The target was the zinc finger CHC2-type domain-containing protein.

Target sequence: MSLPIERVKDQLDIVSYIQTYVPSLKKAGRTYKACCPFHNEKTPSFVVNPETQQWRCYGSCATGGDIFSFAMKYHNWTFAEALTELAKHANVELKPQNAAAKAAARG

Starting minibinder sequence: MSPEERLFTFEQMASYPGLSPEMAEQMFGYLKEMSPEEKELAREIVLERAPEKYRELLEELTENPTEERAERLVRRIRENQ

Predicted starting complex, target first:
Amino acid sequence: MSLPIERVKDQLDIVSYIQTYVPSLKKAGRTYKACCPFHNEKTPSFVVNPETQQWRCYGSCATGGDIFSFAMKYHNWTFAEALTELAKHANVELKPQNAAAKAAARG
Amino acid sequence: MSPEERLFTFEQMASYPGLSPEMAEQMFGYLKEMSPEEKELAREIVLERAPEKYRELLEELTENPTEERAERLVRRIRENQ
Repeated sequence: MSLPIERVKDQLDIVSYIQTYVPSLKKAGRTYKACCPFHNEKTPSFVVNPETQQWRCYGSCATGGDIFSFAMKYHNWTFAEALTELAKHANVELKPQNAAAKAAARG
Repeated sequence: MSPEERLFTFEQMASYPGLSPEMAEQMFGYLKEMSPEEKELAREIVLERAPEKYRELLEELTENPTEERAERLVRRIRENQ
């Protein structure tokens, strides 16, 4: 059985998710571009790749990642918060009965 | 946070190939608070699920969580970004 984090990644599209928060994100060839939401710059340095499901800022931030890193950085969330909120978006259950028991079991 | 919730959250991060420096710091914090029984379970999680590129560093951090070992993991993560 796949882990919740894997299921969340499989169910969500990074472009659709980011467009909710960065509505200026527009298709530019095979990628999507906008001015970066994490720093103040006029050049559209923020790139989202739908094939790799990753984003990157080529401007002063010089950072990138996937949907989890975007959500954590944009909302200032811990991983636990990001997992909880993204799981809601993906309709993925995070705490199946005995999740801790499964982790405790040697199996 | 309960031991069960801590282990669940740790498992998600430890299995994640997109590990970030912020996640590594949170894992370090969890490991410092874990009981010996919890740490044994965390070690088993790492052995079973850690991505190859971080497995050795996660194993040593889990075995003995020190600032030096956490810094080594963070450095490796930044090198892969």

All structures and outcomes described here were computed predictions, and none was tested by experiment.

## Mutant 1: F8Y/L41V

On this prediction, F8Y/L41V would bind more weakly than the starting design, which remained the baseline. In the binder's first helix, F8 had rested against target P4 and L94. Y8 instead met target K95 and P96, hydrogen bonding to the K95 backbone. In the third helix, V41 lost leucine's contacts with target A103 and A104. Binder Q12 also lost its hydrogen bond to the backbone of target I5. Either swap could have been responsible.

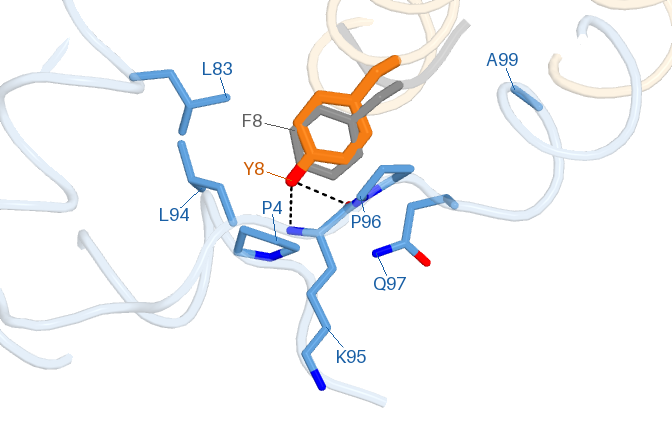
F8Y near target P4, L94, K95 and P96, with the old side chain gray, the new one orange and target residues blue. Throughout, dashed lines are the polar contacts of just the one model drawn; the discussion ignores those that don't recur across predictions.

## Mutant 2: Y16E/E40D

Introducing Y16E/E40D gave essentially no shift in predicted binding, and the pair was not kept. Y16, in a binder loop, had touched target I5, K9 and F68 and hydrogen bonded to D66. E16 kept the I5 contact and formed a salt bridge with K9, but brought its negative charge near D66, so gains and losses may have cancelled. Binder position 40 made no steady contact in either form.

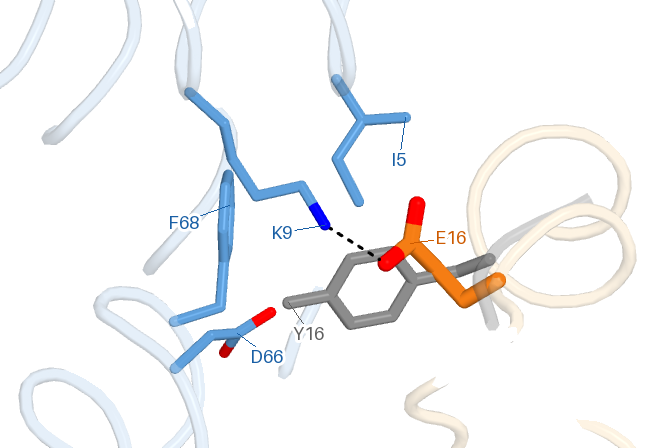
Y16E beside target I5, K9, D66 and F68.

## Mutant 3: Q12H

There was reason to expect that Q12H made binding much weaker. Histidine occupied glutamine's site on the first helix, against target P4, I5, F79 and L83, but lacked the hydrogen bond to the I5 backbone. Its rigid ring probably could not put a polar atom where the flexible amide had. Binder Q26 also lost contact with target T78.

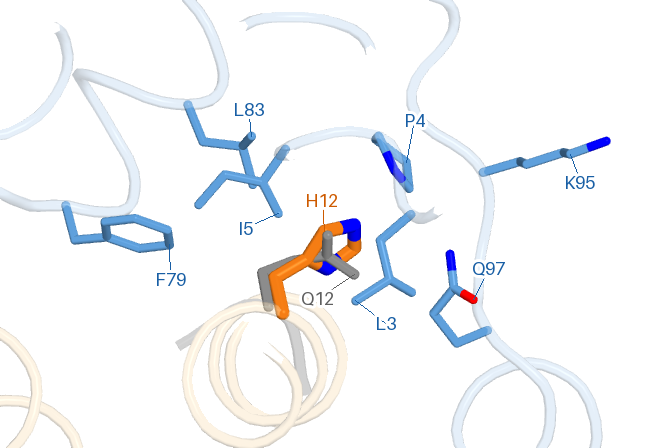
Q12H among target P4, I5, F79 and L83.

## Mutant 4: Q12M

As far as predicted binding went, Q12M was detrimental. Methionine retained glutamine's neighbours and, along with binder E11, also reached target Q97. It made no hydrogen bond to the target I5 backbone, however, and the added packing apparently did not compensate.

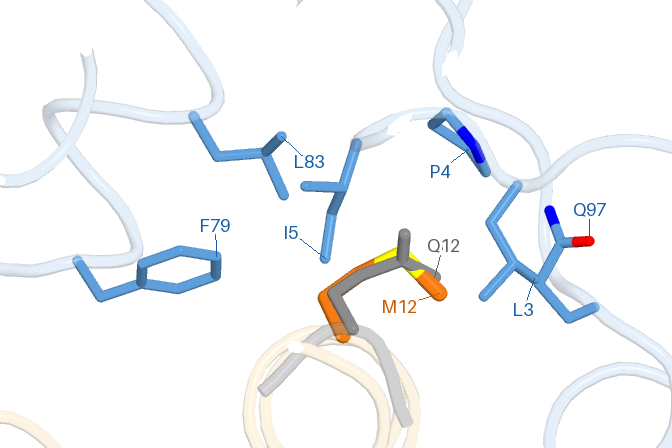
Q12M with target P4, I5, F79, L83 and Q97.

## Mutant 5: Q12F/M13L

Applied to this binder, Q12F/M13L was predicted to be detrimental to binding. F12 reached target Q97 but gave up the bond to the I5 backbone, while L13 lay against target F79 as methionine had. The binder shifted, bringing its E11 to target Q97 and N98 while parting its F8 from target P4 and its R49 from target L3. This mutant alone could not separate the effects of the two swaps.

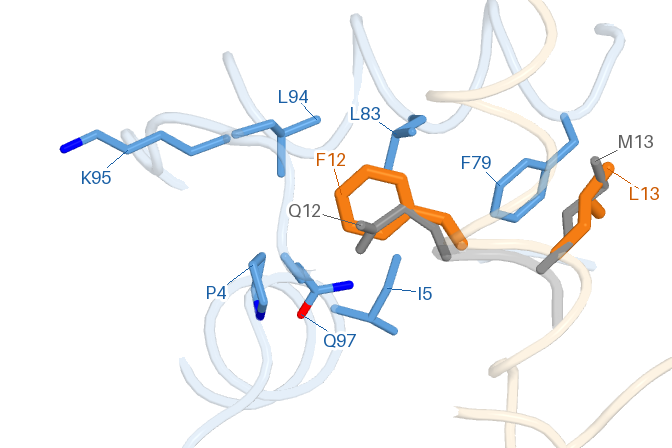
Q12F/M13L near target P4, I5, F79 and Q97.

## Mutant 6: E22W/L41R

By this prediction, E22W/L41R would weaken binding greatly. On the second helix, E22 had only grazed target M72, whereas the bulky tryptophan lay against S69 and M72. R41 lost leucine's contacts with target A103 and A104. The binder moved, separating its M23 from target M72 and its Q26 from target T78 and the F79 backbone. Those losses plausibly outweighed the new packing, though neither swap was tested alone.

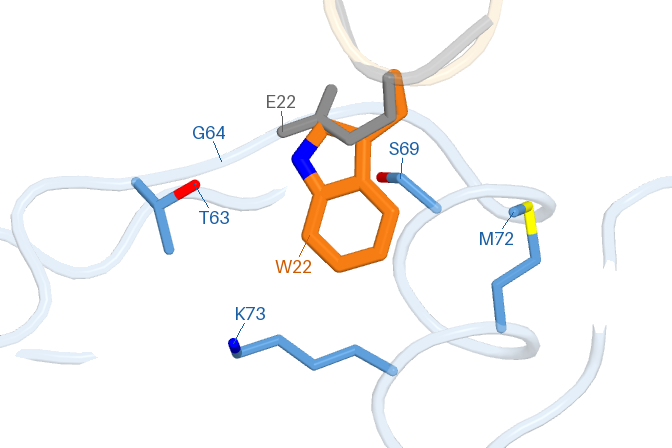
E22W near target S69 and M72, with the old binder laid onto the new pose.

## Mutant 7: Q12F

Introducing Q12F by itself brought a steep decline in predicted binding. The binder could not be placed reliably on the target, so no new contacts could be interpreted. Since Q12F/M13L had suffered less, leucine at binder position 13 seemed to soften the harm from phenylalanine, perhaps by helping to accommodate the ring.

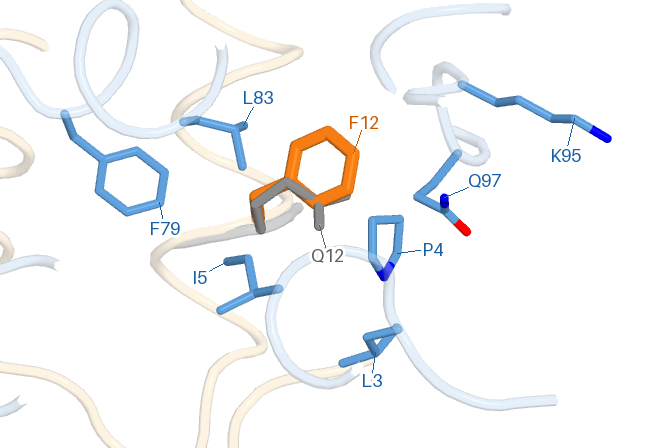
Q12F with target P4, I5, F79 and L83.

## Mutant 8: E11D/E44D

There were grounds to expect far weaker binding from E11D/E44D. Both swaps preserved charge while shortening the side chain by one carbon. On the first helix, E11 had leaned against target L3, which D11 no longer held, and binder Y16 lost target F68. Binder position 44 had no steady contact before or after. Lost reach at position 11 was a plausible cause, although aspartate also suits helices less well and could have hurt at either site.

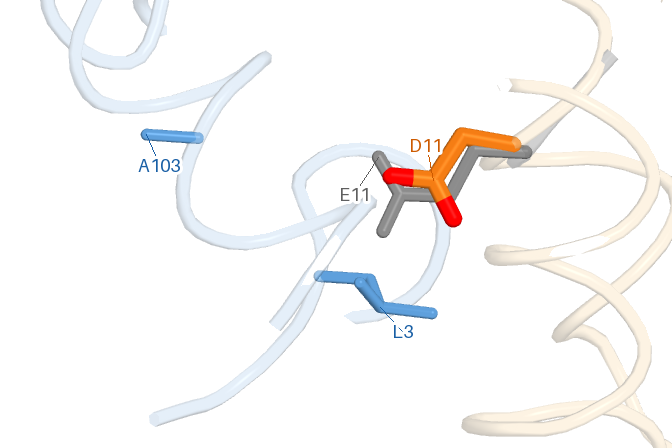
E11D with target L3 and A103.

## Mutant 9: Q26R/E44F

For modelled binding to the target, Q26R/E44F was detrimental. Q26, on the second helix, had touched target T78 and hydrogen bonded to the F79 backbone. Arginine kept only the T78 contact, and F44 found no steady partner. Binder Y16 and M23 also lost target F68 and M72, respectively. The missing hydrogen bond offered a likely explanation, but an effect of E44F could not be excluded.

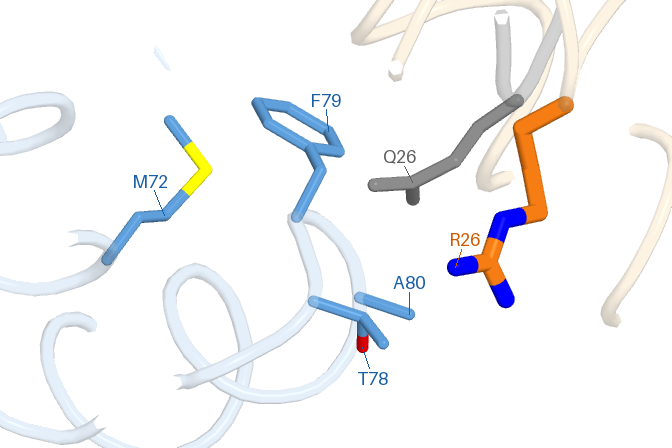
Q26R beside target M72, T78 and F79.

## Mutant 10: Q26L

In this binder, Q26L was predicted to be highly detrimental to binding. Leucine's side chain could not hydrogen bond to the target backbone; it lost T78 and only brushed F79. Binder T9 also came away from target A80. The site appeared to need a well-placed polar group more than hydrophobic bulk.

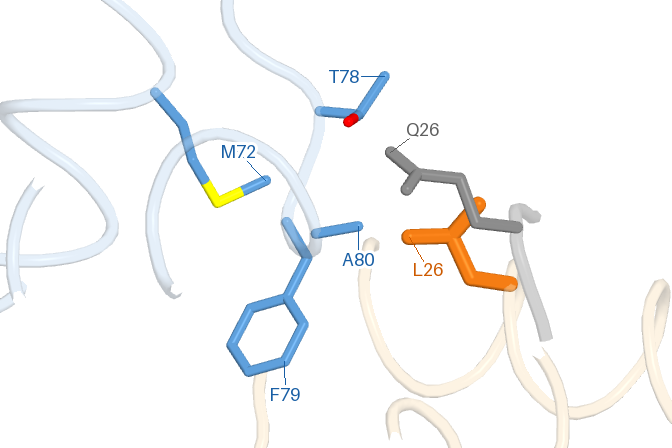
Q26L beside target T78, F79 and A80.

## Mutant 11: Y16F

On this prediction, Y16F would make binding weaker. Removing the hydroxyl left the ring against target I5, K9 and D66, but eliminated the hydrogen bond to D66 and the contact with F68. Binder L41 gained target K102. The cost probably came from surrendering a polar interaction at this charged patch without supplying another.

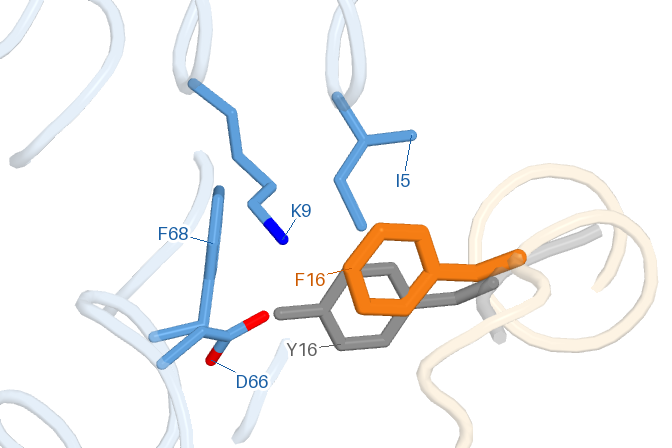
Y16F among target I5, K9, D66 and F68.

## Mutant 12: M13V

Introducing M13V produced a large decline in computed binding. Valine still touched target F79, and binder E11 gained target N98, so the contacts did not explain the result. The short, beta-branched side chain may have covered F79 less closely or suited the first helix poorly.

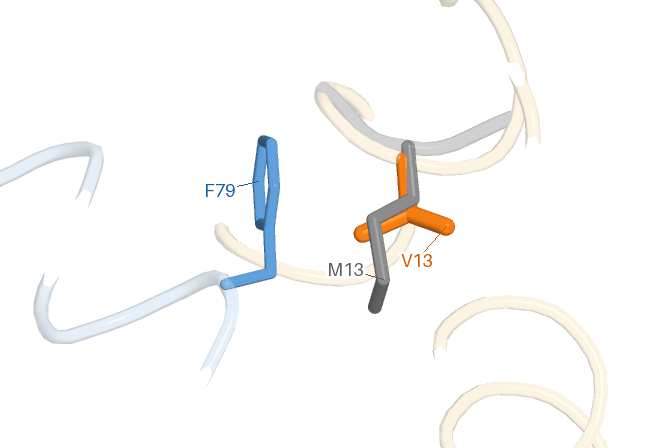
M13V next to target F79.

## Mutant 13: Q12L

Q12L was expected to make binding much weaker. Leucine stayed against target P4, I5 and F79 but lost L83 and the bond to the I5 backbone. Binder F8 and Y16 also lost target L94 and F68, respectively. Together with the histidine, methionine and phenylalanine mutants, this suggested that filling the largely hydrophobic site was no substitute for glutamine's hydrogen bond.

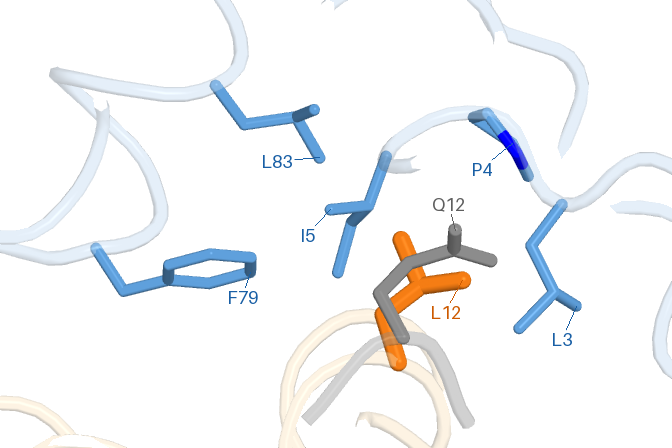
Q12L among target P4, I5, F79 and L83.

## Mutant 14: Y16D

As far as predicted binding went, Y16D was beneficial, and it became the new baseline. Aspartate kept the contact with target I5 and exchanged tyrosine's hydrogen bond to target D66 for a salt bridge with K9, despite the like charge of D66 nearby. Binder M23 gained target F68, and binder Q81 hydrogen bonded to the backbone of target G64.

Glutamate had formed the same salt bridge without a net gain, though in company with E40D. The shorter aspartate perhaps let the binder settle into its additional contacts.

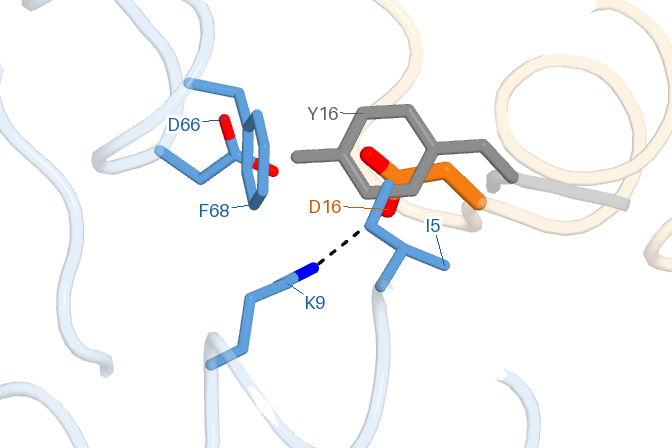
Y16D beside target I5, K9, D66 and F68.

## Mutant 15: Q26N

Applied to the Y16D baseline, Q26N was predicted to harm binding severely. No dependable arrangement of the complex emerged. Asparagine offered the same amide as glutamine on a shorter side chain, which may have left it unable to reach the backbone of target F79.

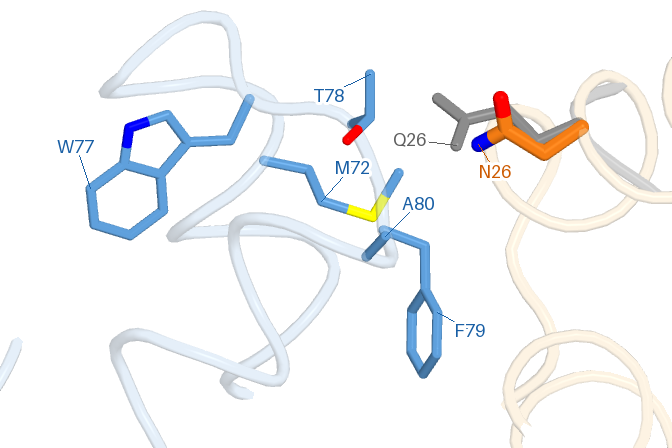
Q26N near target T78, F79 and A80, with the mutant laid onto the baseline's pose.

## Mutant 16: E5L/T9L

On this prediction, E5L/T9L would make binding stronger than in the Y16D baseline, and both swaps were kept. On the first helix, L9 met target F79 and A80 as threonine had, while position 5 still made no steady contact. Target L83 now touched binder F8 instead of Q12. Leucine plausibly matched the nonpolar F79 and A80 better than threonine, and it generally favors helices more, but neither swap could be credited alone.

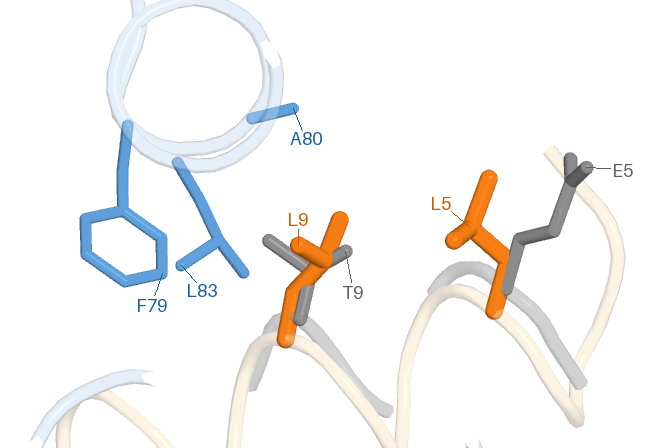
E5L/T9L with target F79, A80 and L83.

## What the target favored

The best design carried E5L/T9L/Y16D and was predicted to bind far better than the starting design, with a confidently modelled interface.

Final sequence: MSPELRLFLFEQMASDPGLSPEMAEQMFGYLKEMSPEEKELAREIVLERAPEKYRELLEELTENPTEERAERLVRRIRENQ

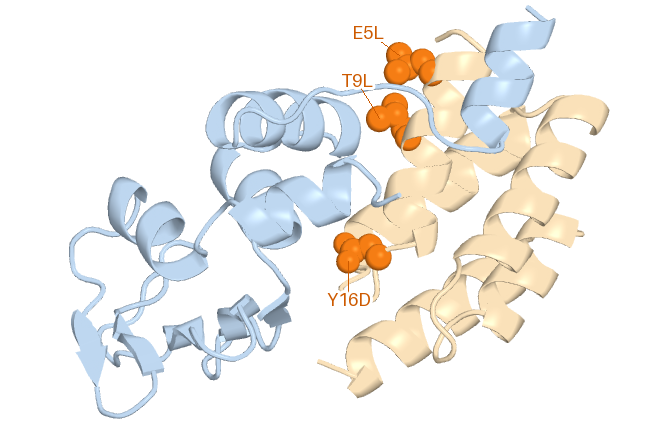
The whole final complex, with the target pale blue, the binder pale orange and the E5L/T9L/Y16D side chains as orange spheres.

The predictions favored glutamine at binder positions 12 and 26, hydrogen bonded to the target backbone at I5 and F79, respectively. Every mutant that replaced either one fared worse. Around these anchors they favored nonpolar packing: binder F8 against target P4, L83 and L94, binder L9 and M13 against target F79, and binder M23 against target F68, M72 and F79. The support for L9 came only in combination with L5. At binder position 16, a short acidic side chain paired with target K9 did best.

The predictions argued against phenylalanine at binder position 16 and valine at 13. Less certainly, because those swaps came in pairs, they argued against shortening E11 or replacing F8, E22 or L41. Even conservative swaps could be costly, so the modelled target appeared to want both the right chemistry and the right reach: close hydrophobic cover over its F79, an aspartate beside its K9, and glutamines long enough to meet its backbone.